# Mutating a nanobody against an acylphosphatase

The starting design was a nanobody (VHH) set against the strands and a helical stretch of acylphosphatase from *Natronosporangium hydrolyticum*.

Target sequence: MGWSQVDIDRVGDLTAHLAVSGHVQGVGFRRWFARAAGALGVTGWVRNEDSGDVTALLSGDPLRVTLLVRMATAGPSKADVMQVVARPTESSPTSSFEVLDG

Starting nanobody: DVQLVESGGGLVQPGGSLRLSCAASGRTFGIYTMGWFRQAPGKEREFVVAISSDGSTKDAVSLEGRFTISRDNAKNTVYLQINSLRPEDTAVYYCASALSLFVRGEIPEDAYDYWGQGTLVTVSS

Predicted structure:
């Protein structure tokens, strides 16, 4: 099936760095996020920071990466997310999604 | 990468209206939050209005609802409608894009990764 040139932007994976602030540590955020990433086929990692933020690297299909960013704005039920900053970054392919000990 | 080109600026009379366009190319337009910023002579750049990929919008309260954003994903274009133009609206208007989404506040200006070169709006008296 053919697509118009207007519907085709740059094909390929999107890699983005994510920073999540708020009451986001000690609430199951990293494991919840890793489960969501796995379900979407997104690779990378998630980590707690000393600042209290949760950070992540997300790599995969642009629409699925963006959906995962949207999920992070809500977080798991015990989280209180105040801000999510996502930035495109140089690709760093991985075969899986990892929870890193922060 | 995303390339952004603004157009539609020009000289207008007070009380008039103007529609600016921002044409985007490159990576999938529909995943980005699109925003308009402006910089008046001698002032710092300031937020005007933005529209997320899901269509939700956020505007600067001080602009009294005179600025309306819309997007047309089929044309990879975002628009800024400016009504009831005043001399203080004279500025260079910039289109910008970000992967971030709104949560409680505005997306920080430094989280917009791609910027156009701007289009000048001059409101005469």
């Amino acid at each position: 099936m053919g697509w118009s040139q207007v519907d085709i932007d740059r094909v390929g994976d999107l890699t983005a760095h994510l920073a999540v602030s708020g009451h986001v540590q000690g609430v199951g955020f990293r494991r919840w996020f890793a489960r969501a990433a796995g379900a979407l086929g997104v690779t990378g990692w998630v980590r707690n920071e000393d600042s209290g933020d949760v950070t992540a690297l997300l790599s995969g299909d642009p629409l699925r990466v963006t959906l995962l960013v949207r999920m992070a704005t809500a977080g798991p039920s015990k989280a209180d997310v105040m801000q999510v900053v996502a930035r495109p970054t140089e690709s760093s392919p991985t075969s899986s999604f990892e929870v890193l000990d922060g | 990468d995303v390339q952004l080109v603004e157009s539609g600026g020009g000289l207008v009379q007070p009380g008039g209206s103007l529609r600016l366009s921002c044409a985007a190319s490159g990576r999938t337009f529909g995943i980005y939050t699109m925003g308009w910023f402006r910089q008046a002579p001698g002032k710092e750049r300031e937020f005007v209005v933005a529209i997320s990929s899901d269509g939700s919008t956020k505007d600067a309260v001080s602009l009294e609802g005179r600025f309306t954003i819309s997007r047309d994903n089929a044309k990879n274009t975002v628009y800024l409608q400016i009504n009831s133009l005043r001399p203080e609206d004279t500025a260079v208007y910039y289109c910008a894009s970000a992967l971030s989404l709104f949560v409680r506040g505005e997306i920080p200006e430094d989280a917009y990764d791609y910027w156009g070169q701007g289009t000048l709006v001059t409101v005469s008296s």

Every structure here was modeled, and every binding outcome is a prediction from those models, not a measurement. Residues are numbered sequentially along each chain, not by an antibody scheme.

CDR3 made most of the contacts. Its L99 rested on target L14, A86 and P88, S100 hydrogen-bonded to the target backbone at A86, and L101 lay on the helix. Binder V103 sat between target T73 and the V81–V84 segment, while binder R104 and D113 formed salt bridges with target D80 and R87, respectively.

Each design below was compared with the working design, the best one up to that point.

## S52K and E109L

The predicted verdict on this pair was a greatly impaired binder. Neither position touched the target steadily, before or after, yet binder V103 lost its packing on target V84, and binder P108 on target Q83. The harm was presumably indirect.

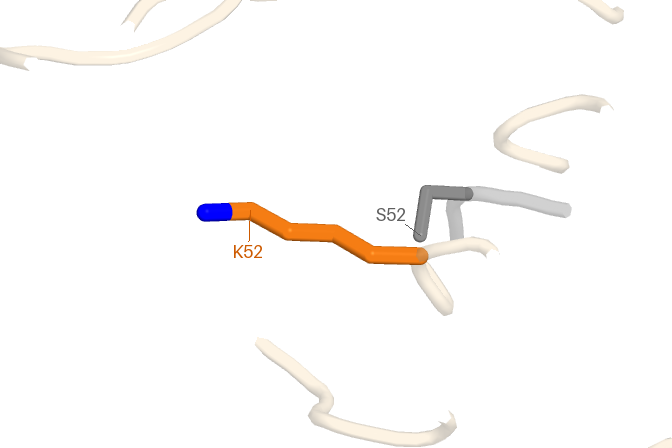
S52K, with the old side chain gray and the new one orange; target residues, blue in close-ups, are too distant to appear here. Throughout, dashed lines are the polar contacts of just the one model drawn; the description keeps to bonds found in a majority of the models.

## S52D

With S52D introduced, the modeled complex was tighter. The serine, in CDR2, had no steady partner, whereas the aspartate grazed target R70, suggesting a helpful charge attraction. Binder T28 and L99 also gained packing on target P62 and R87, respectively. S52D was carried forward.

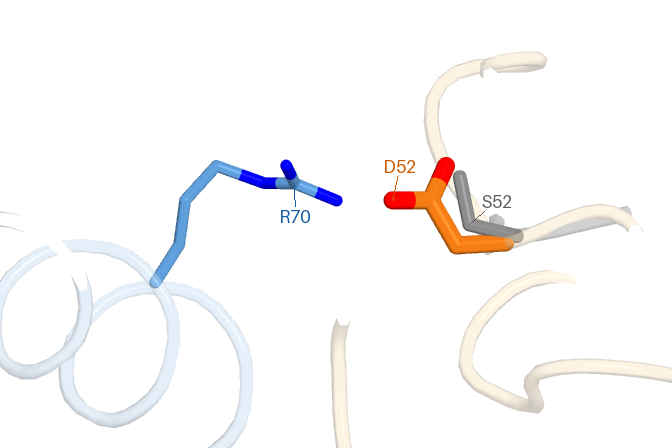
S52D beside target R70.

## L99G, S100T and F102L

This variant was expected to bind far worse, and it could not be placed reliably on the target. Glycine removed the side chain that had covered target L14, A86, R87 and P88, a plausible cause, though inseparable from the other mutations.

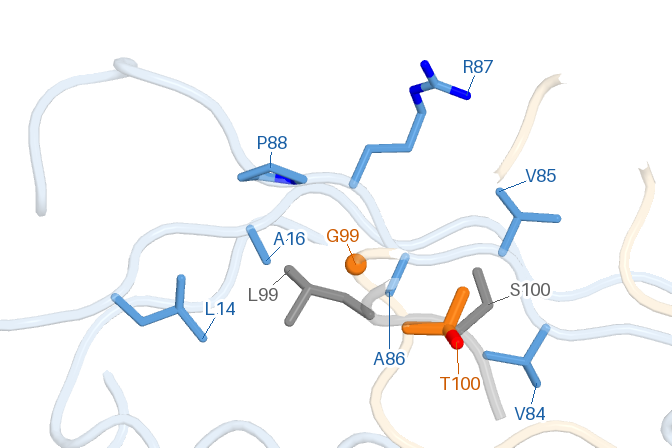
L99G and S100T laid onto the earlier pose, near target L14, A16 and V84–P88.

## R27D, S100T and D113N

The prediction here was a severely impaired binder. D27 only brushed target V11, where arginine had packed; T100 lacked serine's hydrogen bond to target A86; and neutral N113 gave up the salt bridge to target R87. A new bridge from binder D110 to R87 evidently did not compensate.

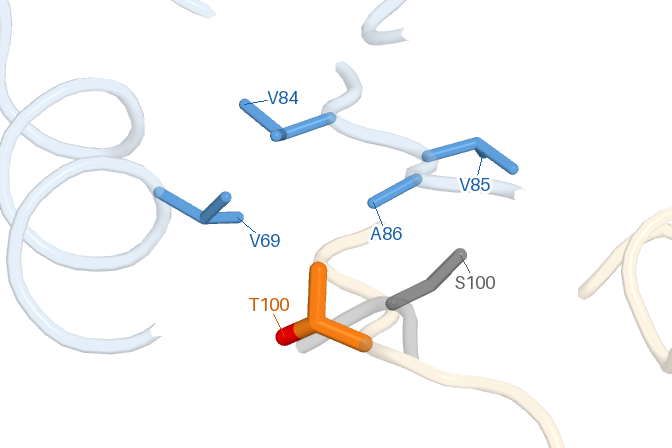
S100T with target V69, V84, V85 and A86.

## T28V and P108T

When these mutations were introduced, the computed complex was weaker. V28 kept target P62 but lost V11, and T108 only skimmed target Q83, where proline had packed. Either loss, or a looser CDR3 without proline, might explain it.

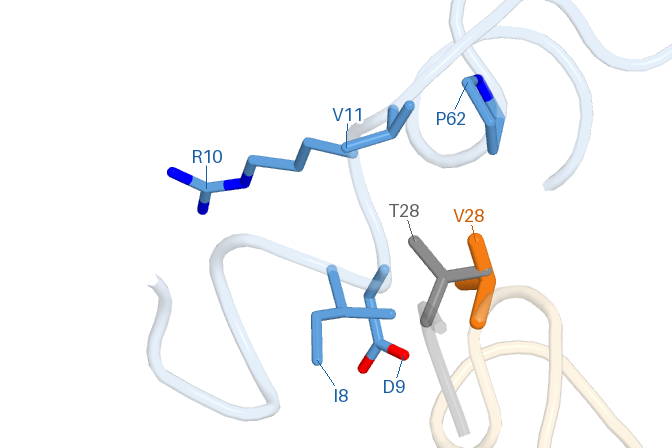
T28V near target I8–V11 and P62.

## D54N and L99D

This variant was predicted to bind much worse, and its pose shifted. N54 reduced a salt bridge with target R70 to a hydrogen bond. D99 kept packing on target P88 but left L14, probably because a carboxylate suits that nonpolar patch poorly. Both could have contributed.

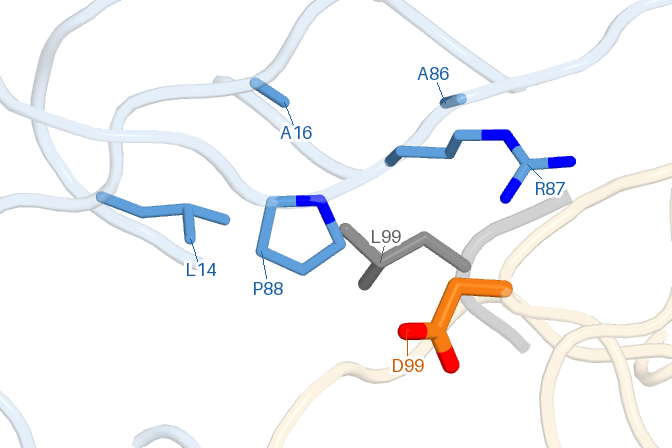
L99D with target L14, A16 and A86–P88.

## R104K

The modeled verdict for R104K was a roughly equivalent binder. Lysine reproduced arginine's salt bridge to target D80 and its packing on M82, so either long, positive side chain seemed to serve. The working design stayed unchanged.

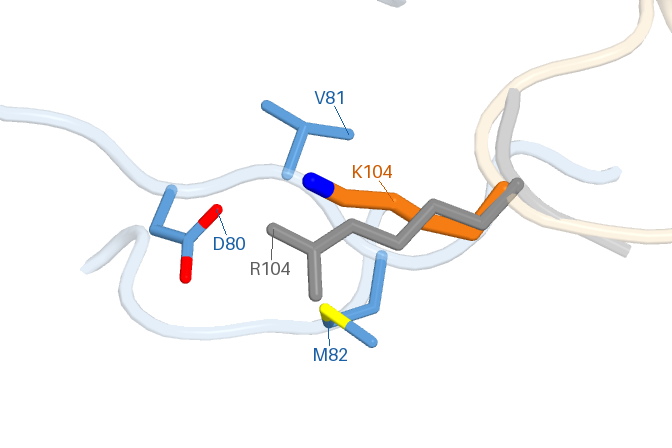
R104K beside target D80, V81 and M82.

## A98S, R104K and D113S

With these mutations, the predicted complex was tighter. S98 lightly touched target A86, and K104 preserved arginine's contacts. S113 stayed on target P88 but gave up R87, which paired with binder D110 instead, while binder S100 and A111 gained packing on target V85. Since R104K alone had been neutral, the gain probably involved one or both new serines. All three mutations were carried forward.

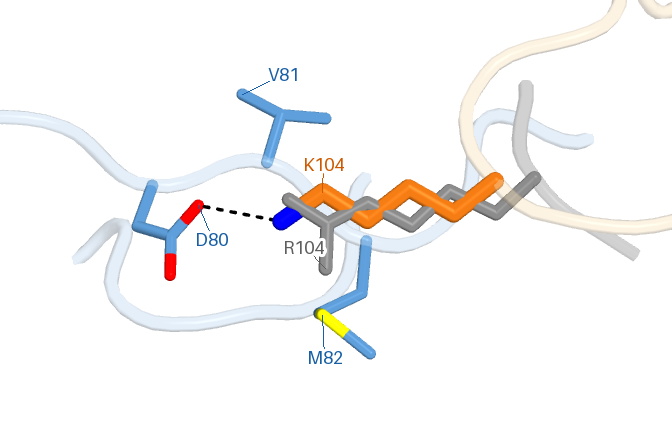
R104K with target D80–M82.

## L99F

The L99F variant was expected to bind worse. The ring reached further than leucine, to target A16, V65, T66 and V69, but binder I31 came off target T66, and binder S113 and Y114 off P88. The extra bulk apparently displaced useful neighbors.

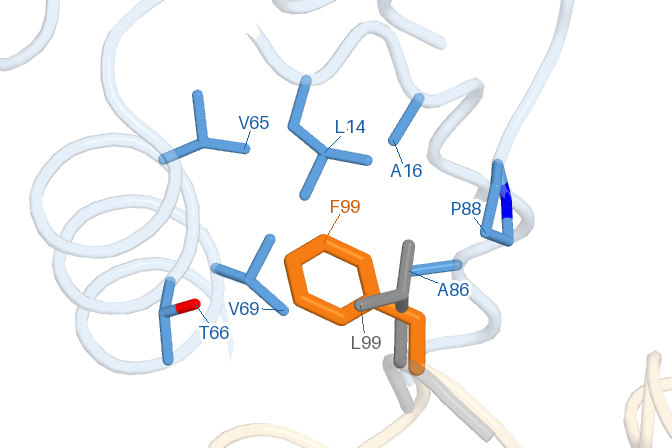
L99F among target L14, A16, V65, T66, V69, A86 and P88.

## D52W, V103Q and Y114L

The computed verdict was a greatly impaired binder, with no dependable pose. The mutations removed a negative charge near target R70, made a well-packed valine polar, and took an aromatic ring off target P88. Their individual effects remained unknown.

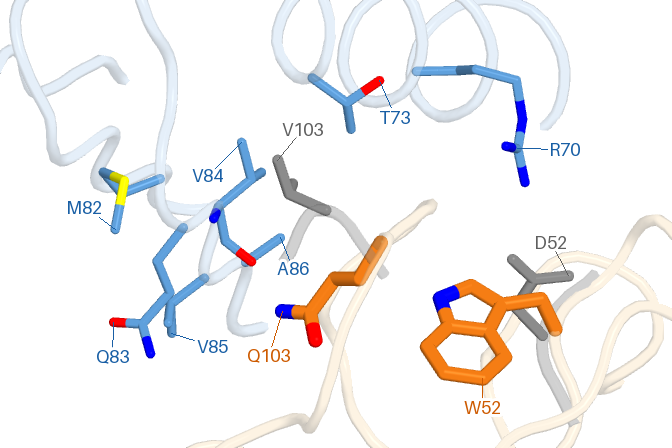
V103Q and D52W laid onto the earlier pose, near target R70, T73 and M82–A86.

## V103L

With V103L alone, the modeled complex was far weaker. Leucine retained packing on target T73 and V81–Q83 but lost V84. That modest difference hardly explains so large an effect; the site may require valine's compact, β-branched shape.

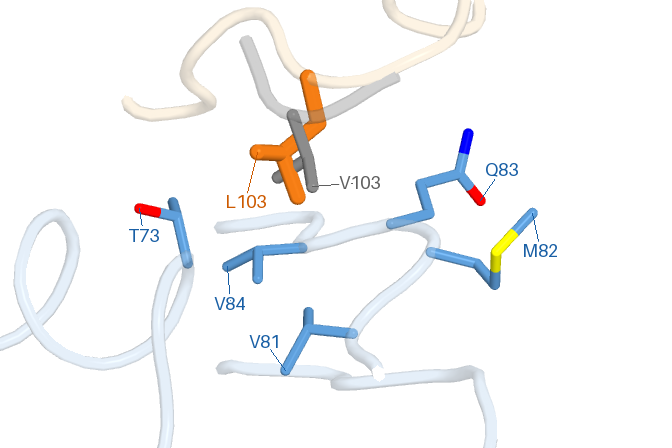
V103L between target T73 and V81–V84.

## D52Q

This variant was predicted to bind worse. Neutral glutamine lost aspartate's light contact with target R70, again suggesting that negative charge helped here. CDR3 gained backbone hydrogen bonds to target M82 and V84, but binder V103 stopped packing on target Q83 and V84, and binder D54 on R70.

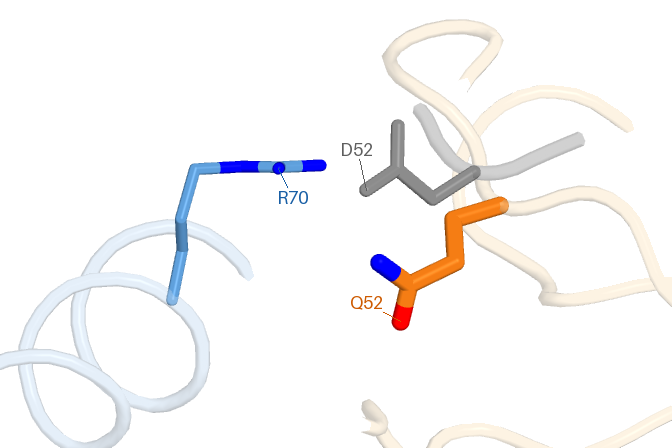
D52Q near target R70.

## V103Y

For V103Y, the prediction was a severely impaired binder. Tyrosine hydrogen-bonded to the backbone of target T73 but abandoned valine's packing on M82, Q83 and V84. As with leucine, a larger side chain seemed to fit poorly.

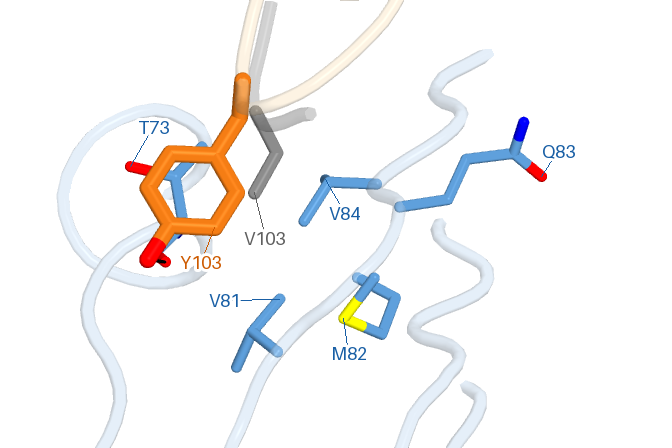
V103Y with target T73 and V81–V84.

## S53N and E106R

Once this pair was introduced, the computed complex was tighter. N53 kept serine's hydrogen bond to target R70, and R106 grazed target Q83, where glutamate had no steady contact. Binder L101 lost its packing on target T73. These changes do not clearly explain the gain. Both mutations joined the working design, in which D52 now formed a salt bridge with target R70.

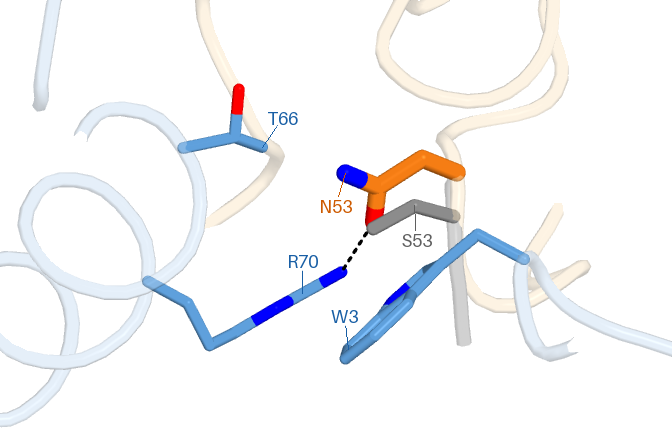
S53N near target W3, T66 and R70.

## S100M, L101M and D110E

This variant was expected to bind far worse, and its placement was uncertain. Previously, S100 had hydrogen-bonded to target A86, L101 had lain on target V69 and R70, and D110 had paired with target R87. Lengthening any of these side chains could have spoiled a close fit.

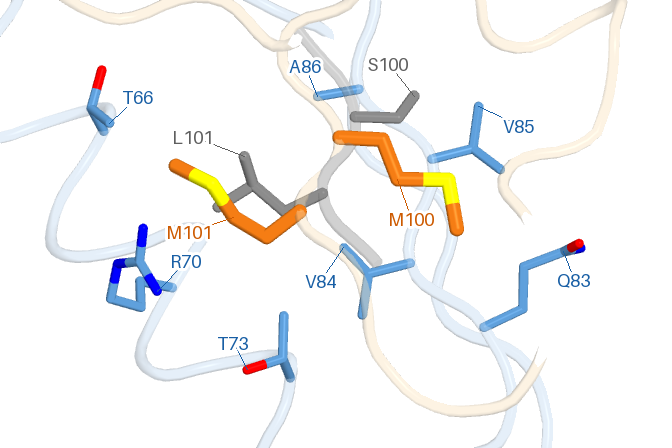
L101M and S100M with target T66, R70, T73 and Q83–A86.

## D52W and L99N

The modeled verdict was a greatly impaired binder, without a trustworthy pose. Tryptophan could not replace the salt bridge to target R70, and polar asparagine was probably ill suited to leucine's place on target L14, A86 and P88.

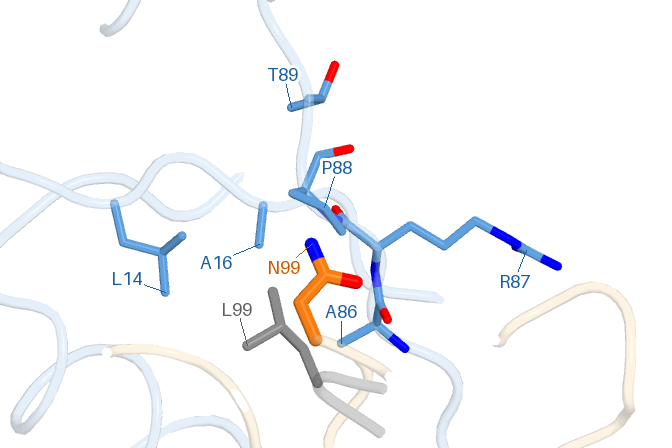
L99N laid onto the earlier pose, near target L14, A16 and A86–T89.

## S100V and K104Y

With these mutations, the predicted complex was much weaker, and no reliable arrangement emerged. Valine lacks the hydroxyl that presumably bonded to target A86, and tyrosine lacks the charge to pair with target D80. Either could have been responsible.

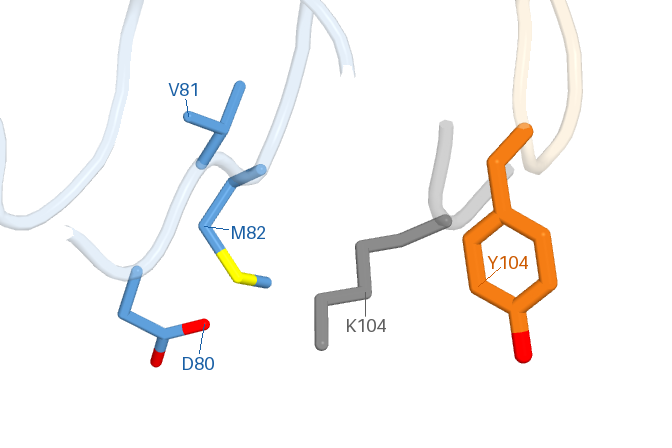
K104Y laid onto the earlier pose, beside target D80–M82.

## S100I, V103S and K104R

This variant was predicted to bind far worse. I100 lost the hydrogen bond to target A86, and S103 merely brushed target M82 and Q83, although R104 kept the bridge to D80. The pose shifted: binder F102 settled onto part of valine's former site, and CDR2 lost contacts with target R70. Given the earlier neutral swap at 104, the other two mutations were the likelier causes.

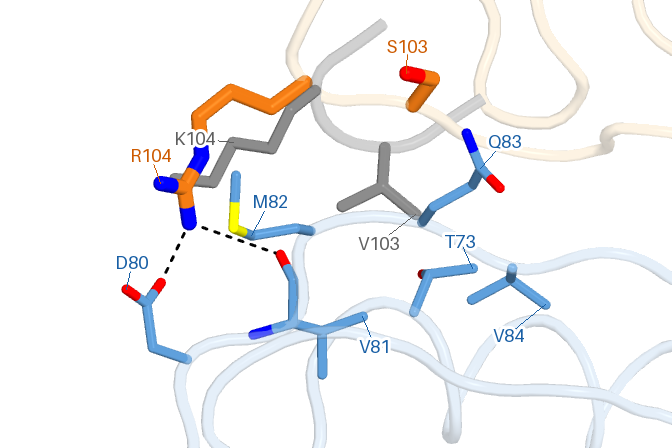
V103S and K104R with target T73 and D80–V84.

## The resulting design

The best design carried S52D, S53N, A98S, R104K, E106R and D113S. It was predicted to bind far better than the start, with a confidently modeled interface.

Final sequence: DVQLVESGGGLVQPGGSLRLSCAASGRTFGIYTMGWFRQAPGKEREFVVAIDNDGSTKDAVSLEGRFTISRDNAKNTVYLQINSLRPEDTAVYYCASSLSLFVKGRIPEDAYSYWGQGTLVTVSS

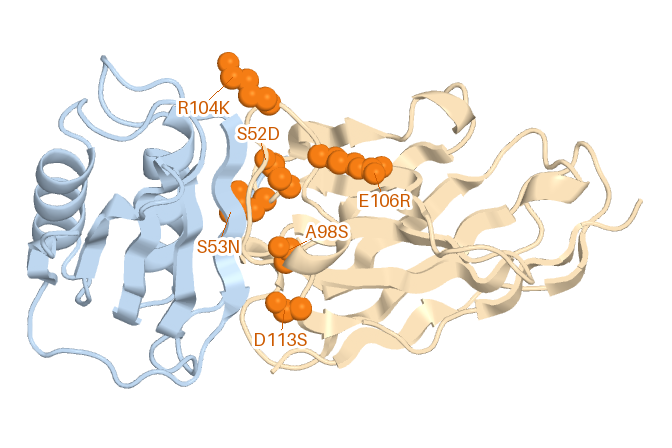
The whole final complex, with the target pale blue, the binder pale orange and side chains that differ from the start as orange spheres.

## What the predictions favor

The predictions favored two closely fitted hydrophobic anchors in CDR3: L99 on target L14, A86 and P88, and V103 between target T73 and V81–V84. Larger replacements fared worse even alone, especially at 103. Serine at binder 100 hydrogen-bonded to the target backbone, and every design replacing it fared far worse, though always alongside other mutations.

Around these anchors, complementary polar groups were preferred: binder D52, N53 and D54 around target R70, lysine or arginine at binder 104 facing target D80, and binder D110 facing target R87. The models argue against adding bulk at 99 or 103 or removing the acid at 52. Less directly, they also discourage polar residues at either anchor and larger ones at 100.